The target is a bacterial cell wall hydrolase. Its site is made mostly of loops, where tyrosines lie among positively charged lysines and arginines.

Target sequence: MKVVLILDEFLKIPYNAKRYPRKKRVIDVFKGANCQLFVYEFLRCNGYDIPFDYRSSGLWEDQKFTKRVKSLKPFDILFFNKTSNSYGAHLGIYIGSDKVIHLSRVAGYAAVWGMEEFKKYDRYKYFLGAKRLKQKKV

The starting design, an 84-residue minibinder: MKEFSSREEFIEYLAENVLEAYGNKEEALRDIAEYFYIYMGLSEERKEEAFDFALSYIENEGDDVSAEEVLEALAEFIEELKEE

Computed backbone of the complex, before any changes:
């Protein structure tokens, strides 16, 4: 199993709701991102081909590029919300050892949180589950 | 054809009469994108970008933002697009 690497540069990225996944790809994520753009660019920098621009609900329902999983592995995409609804769910990347790298409005900058930290916030208190890319790393 | 004397009047109208009035946010936002297309001088391509941004913003920022906050964010997004 490959070691999950954390790029220090990613922890400097500020939250910016106006920079999100779209057809005209955002070239410089380091100027800011929302949680989905951050997750997709983090995965891309770690060797994954991300050929989609889904919002959280679309990614949750996707069966073409991703599958739902019950046992967590590094690079799994984790979904948190105030309810079990996937609409507007917050995304993070599992990096092993009960830790998640994510970019949230609450934190203001990208951060690594333990899984239990999310439960402290009403907005993130419900863990919907995890999705895994079907592809292998490039 | 509704006419507006200021951007503030435009945003207030859309907040009260379109975004908050519609039960379906996607339907409301599609109409709102047409208004921004008309009143901010967007190309047809930019109209679709405005609609897509508004959907993403409402989904991600959720119930914690007012209708006016959504529309102001959309206006700012459009201004940034024009600079590019």
């Amino acid at each position: 199993m490959k070691v999950v690497l954390i790029l220090d540069e990613f922890l400097k990225i500020p939250y910016n709701a106006k920079r999100y996944p779209r057809k005209k790809r955002v070239i410089d994520v380091f100027k800011g991102a929302n949680c989905q753009l951050f997750v997709y660019e983090f995965l891309r920098c770690n060797g994954y081909d991300i050929p989609f621009d889904y919002r959280s609900s679309g990614l949750w329902e996707d069966q073409k590029f991703t599958k739902r999983v019950k046992s967590l592995k590094p690079f799994d995409i984790l979904f948190f919300n105030k309810t079990s609804n996937s609409y507007g769910a917050h995304l993070g990347i599992y990096i092993g050892s009960d830790k998640v790298i994510h970019l949230s409005r609450v934190a203001g900058y990208a951060a690594v949180w333990g899984m239990e930290e999310f439960k402290k916030y009403d907005r993130y208190k419900y863990f919907l589950g995890a999705k895994r890319l079907k592809q292998k790393k490039v | 054809m509704k006419e507006f004397s200021s951007r503030e009047e435009f945003i207030e109208y859309l907040a009260e009469n379109v975004l908050e009035a519609y039960g379906n946010k996607e339907e409301a936002l599609r109409d709102i994108a047409e208004y921004f297309y008309i009143y901010m001088g967007l190309s047809e391509e930019r109209k679709e970008e405005a609609f897509d941004f508004a959907l993403s913003y409402i989904e991600n920022e959720g119930d914690d933002v007012s209708a006016e906050e959504v529309l102001e964010a959309l206006a700012e997004f459009i201004e940034e697009l024009k600079e590019e």

All structures here are models, and the binding effects are predicted from them, not measured. The binder meets the site with its third and fourth helices. Each candidate makes changes to the template, meaning the best design so far. Residues are the binder's unless marked as the target's.

The first candidate is D52Y+L55D, in helix 3. D52 hydrogen-bonds to target Y20 and forms a salt bridge with target R55, which L55 grazes. Against the target, the variant is predicted to perform far worse than the template. It has no reliable bound arrangement. The tyrosine may be too bulky, or aspartate at 55 may unsettle the helix.

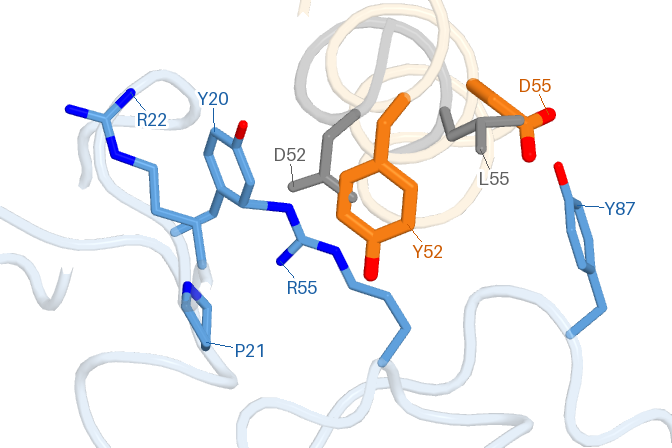
D52Y+L55D near target Y20 and R55, with old side chains gray, new ones orange and target residues blue. Each close-up shows one of several predicted models, with close polar atoms joined by dashes; the discussion ignores those that don't recur across predictions.

Y57L+N60P replaces a ring lying against target A17 and an amide hydrogen-bonded to target Q36. Predicted binding is greatly weakened relative to the template, and the binder's placement is uncertain. Proline cannot make that side-chain bond and probably distorts helix 3, though losing the ring may also matter.

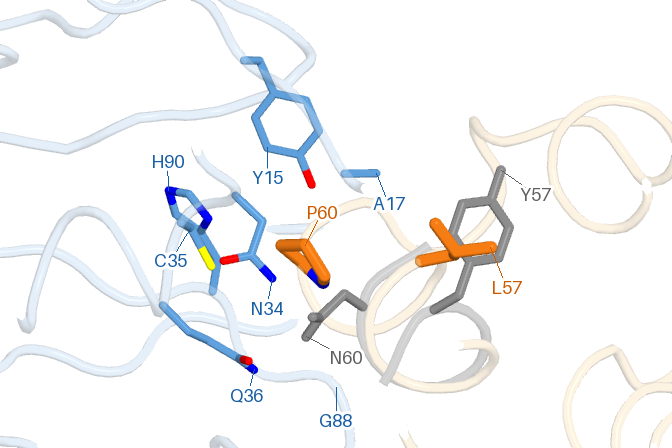
Y57L+N60P beside target Y15, A17 and Q36.

In F53L+E59D, the original phenylalanine rests against target K18 and Y20. The glutamate lies along target Y87, pairs with target R55 and hydrogen-bonds to the backbone of target G88. The changes likely disfavor complex formation strongly. No dependable complex emerges. Leucine lacks the flat aromatic face, and aspartate keeps the charge but may not reach the same partners.

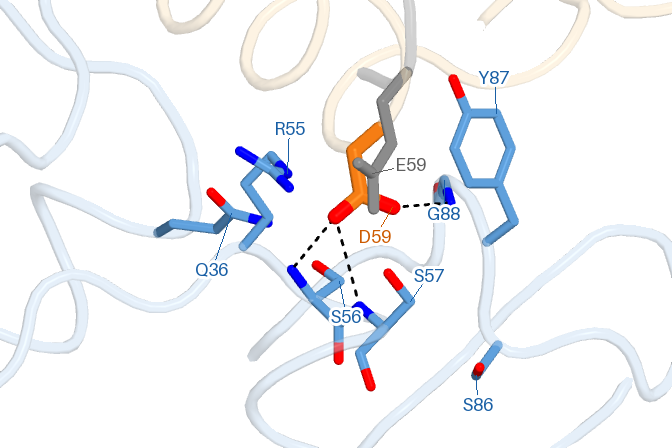
E59D among target R55, Y87 and G88.

F53D+E59T changes the same ring and acid to small polar residues. The variant shows much poorer predicted binding, with no settled position on the target. Aspartate plausibly offers too little nonpolar surface to target Y20, while threonine has neither the length nor the charge to pair with target R55.

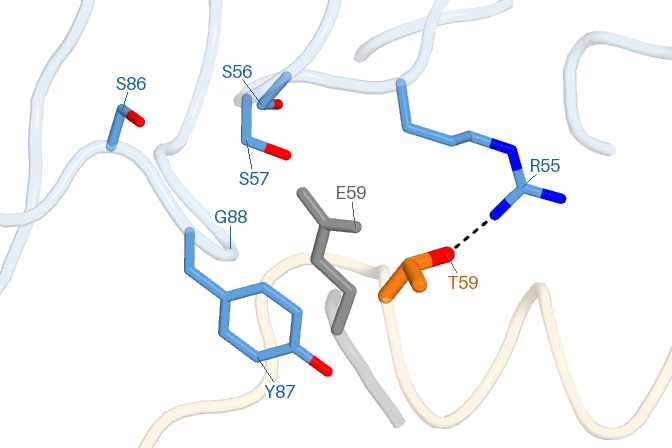
E59T with target R55, S57, Y87 and G88.

E49R+L55V alters two peripheral helix 3 residues, which brush target Y20 and R55 respectively. This candidate is predicted to perform far worse than the template. Its binding mode is unresolved, and such light contacts do not explain the loss. Arginine may be repelled by the basic site, and valine is a poorer helix former than leucine.

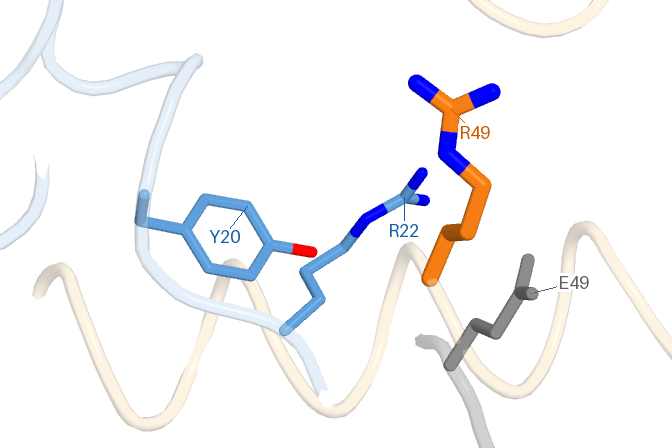
E49R near target Y20 and R22.

S56N+N60E enlarges the serine that sits against target Y20 and puts an acid in place of the amide bonded to target Q36. Computed binding falls far below the template's. The model cannot place the binder with confidence, so a poor fit of the new polar groups around target Q36 is only a possibility.

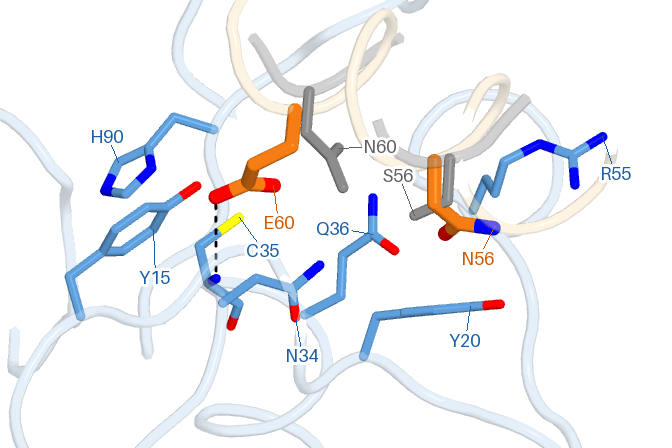
S56N+N60E facing target Y20, N34 and Q36.

S56F+A73M puts a ring in place of that serine and lengthens a helix 4 alanine that just reaches target K18. The pair likely favors complex formation, and it becomes the template. F56 nestles among target Y20, P21, Q36, Y54 and R55, while M73 lies along target K18. E49 gains a backbone hydrogen bond with target Y20, D52 loses its hydrogen bond and salt bridge, and E61 leaves target A17. Added buried surface probably outweighs these losses, although neither change can be credited alone.

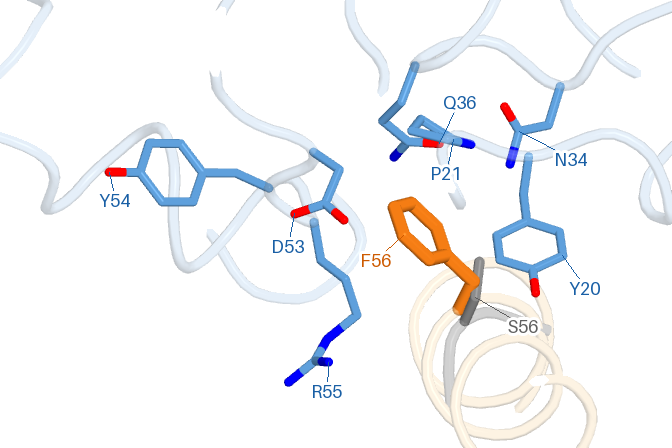
S56F amid target Y20, P21, Q36, Y54 and R55.

On this template, F53L+E59Y removes the ring beside target K18 and Y20 and the acid paired with target R55, which now hydrogen-bonds to target S57 as well as target G88. The variant shows far poorer predicted binding. No trustworthy arrangement is found. Tyrosine seems ill suited to a niche that holds a carboxylate, and leucine may add to the cost.

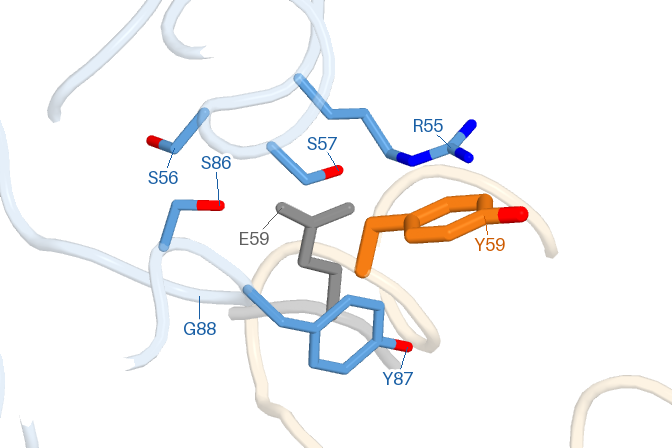
E59Y laid onto the earlier design's pose, near target R55, S57 and G88.

E49I+F53A changes the glutamate that has a backbone hydrogen bond with target Y20, along with the ring against target K18 and Y20. It is expected to perform much worse than the template, and its contacts cannot be assigned. Alanine probably leaves a gap where the ring was, while isoleucine removes a negative charge near a basic surface.

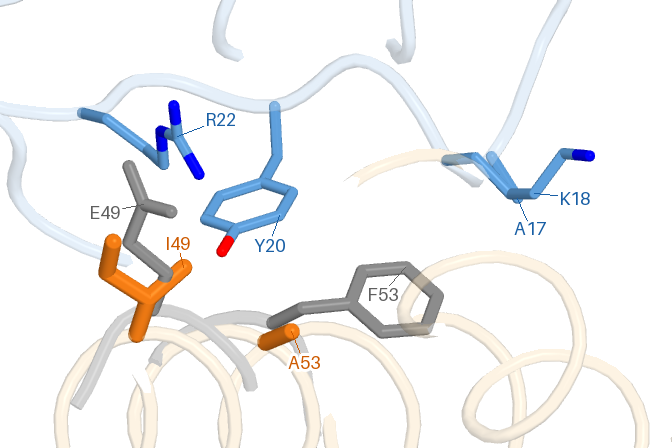
E49I+F53A beside target K18, Y20 and R22.

E59Y+E76L replaces two acids, salt-bridged to target R55 and K18 respectively. The prediction is for sharply weakened binding relative to the template. The binder finds no clear placement, plausibly because neutral side chains cannot replace the charge pairing on either helix.

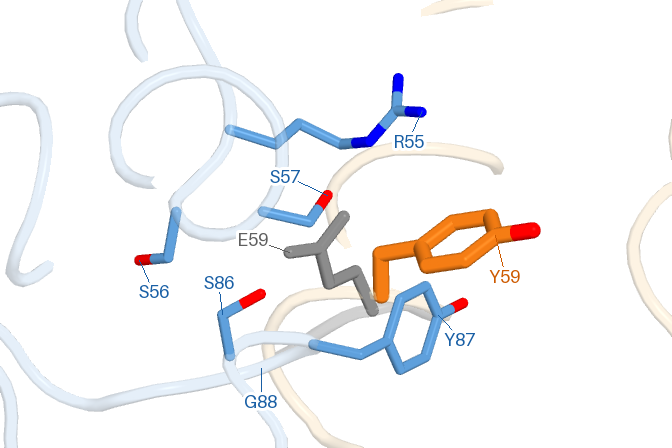
E59Y overlaid on the earlier design's pose, with target R55, S57 and Y87.

I58Y+K82L changes a helix 3 isoleucine that skims target Y87 and a helix 4 lysine with no lasting target contact. The changes likely favor complex formation strongly, and both join the template. Y58 still only skims target Y87, and L82 makes no steady contact. Elsewhere, D52 regains its hydrogen bond to target Y20, E49 loses its backbone bond there, and L55 eases off target R55. These contacts do not explain so large a gain; an effect on how the helices sit is possible.

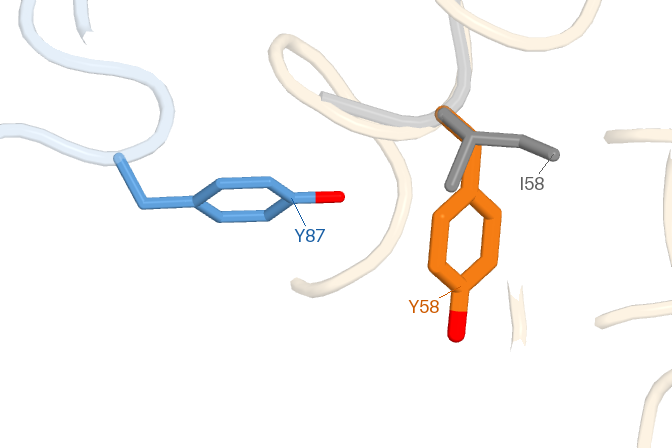
I58Y next to target Y87.

E49L+E61D replaces a glutamate at the edge of target Y20 and shortens another that hydrogen-bonds to target Y15 and pairs with target R105. The variant shows much poorer computed binding than the new template, without a well-defined complex. Aspartate may fall short of those partners, and the charge lost at 49 may contribute.

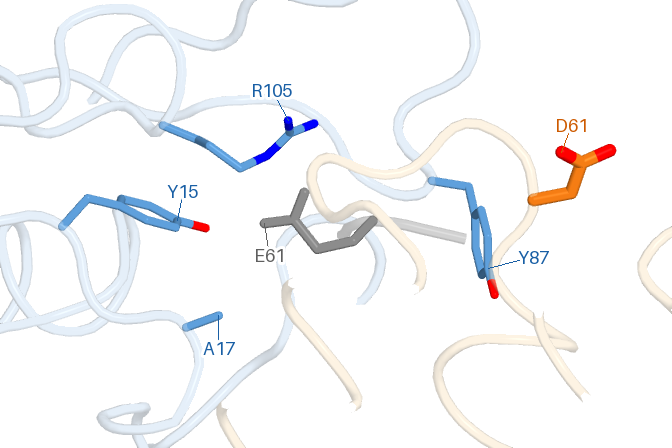
E61D laid onto the earlier design's pose, near target Y15 and R105.

F53Y+F77Y adds a hydroxyl to rings in helices 3 and 4, both pressed against target K18 and Y20. It is predicted to perform far worse than the template. The bound geometry is uncertain, but there may be no room or hydrogen-bond partner for a hydroxyl at one or both positions.

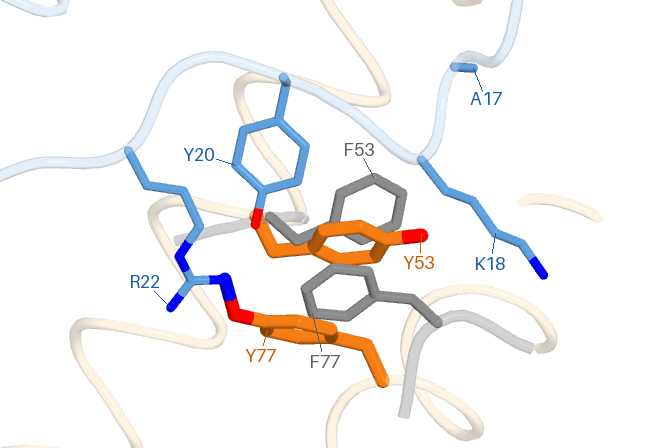
F53Y+F77Y around target K18 and Y20.

D52Q+L55I exchanges the aspartate hydrogen-bonded to target Y20 and the leucine that grazes target R55. Predicted binding is about unchanged, so the template stays. Q52 keeps only a faint contact with target Y20, while I55 settles against target R55. Either the effects offset each other or neither contact matters much.

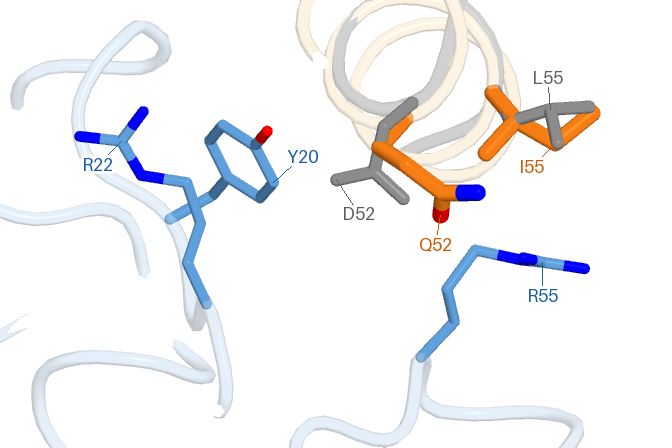
D52Q+L55I with target Y20, R22 and R55.

In R46Q+N60Q, the original arginine has no persistent target contact, while the asparagine hydrogen-bonds to target Q36 and has a backbone bond with target R123. The pair likely disfavors complex formation by a wide margin. Q46 remains uninvolved. Q60 keeps the backbone bond and meets target G88, but loses the bond to target Q36. F56 trades target P21 and Y54 for target N34, and E59 fits less closely against target R55, though D52 regains its salt bridge. The longer amide may be nudging the interface out of register.

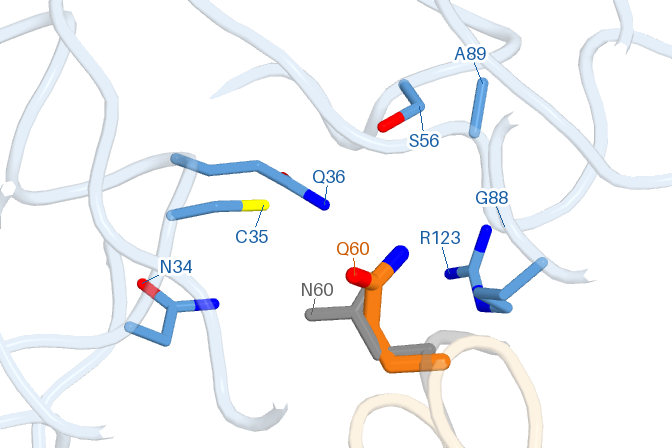
N60Q among target Q36, G88 and R123.

E59Q+E80R neutralizes the acid paired with target R55 and reverses a helix 4 charge paired with target K18. The variant shows far poorer modelled binding and no convincing docked position. Glutamine keeps the length but cannot form a salt bridge, and arginine probably repels target K18.

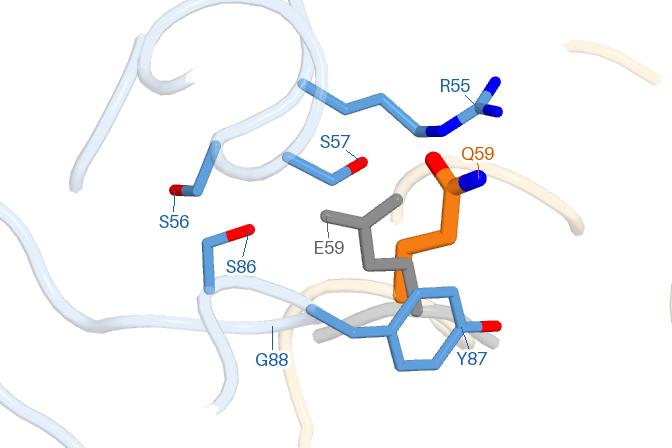
E59Q superimposed on the earlier design's pose, beside target R55, S57 and G88.

E49R+F53L changes the glutamate bordering target Y20 and the ring resting against target K18 and Y20. This candidate is predicted to perform much worse than the template. Its placement is unreliable. Added positive charge and lost aromatic contact are both plausible causes, consistent with the earlier candidates carrying either change.

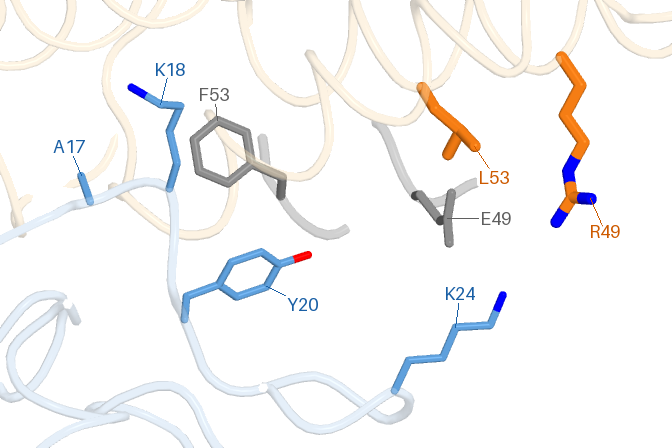
E49R+F53L laid onto the earlier design's pose, near target K18, Y20 and K24.

The best design overall carries S56F+I58Y+A73M+K82L. It is predicted to bind far better than the start, with a confidently modelled interface.

Final sequence: MKEFSSREEFIEYLAENVLEAYGNKEEALRDIAEYFYIYMGLSEERKEEAFDFALFYYENEGDDVSAEEVLEMLAEFIEELLEE

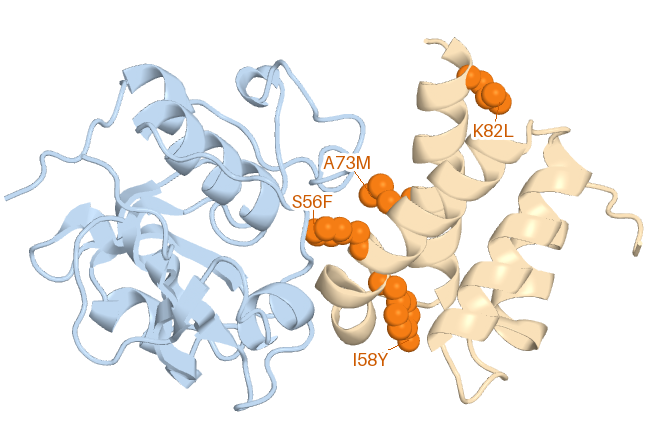
The final complex, with the target pale blue, the binder pale orange and side chains that differ from the start as orange spheres.

The predictions favor a nonpolar patch around target K18 and Y20, built from phenylalanines at 53, 56 and 77 and methionine at 73, with F56 extending toward target P21 and Y54. Around it they favor acids facing the basic residues: E59 for target R55 and the nearby backbone, E61 for target R105, and E76 and E80 for target K18. D64, never varied, pairs with target R105 and R123. A short amide at 60 suits target Q36. Y58 and L82 are worth keeping together, though their role is unclear, and positions 52 and 55 tolerate the mild glutamine and isoleucine pair.

The predictions argue against shrinking the ring at 53, adding hydroxyls at 53 and 77, replacing N60, and shortening, neutralizing or reversing the interface glutamates, including peripheral E49. Every change comes paired with another, so each single-position preference remains an inference.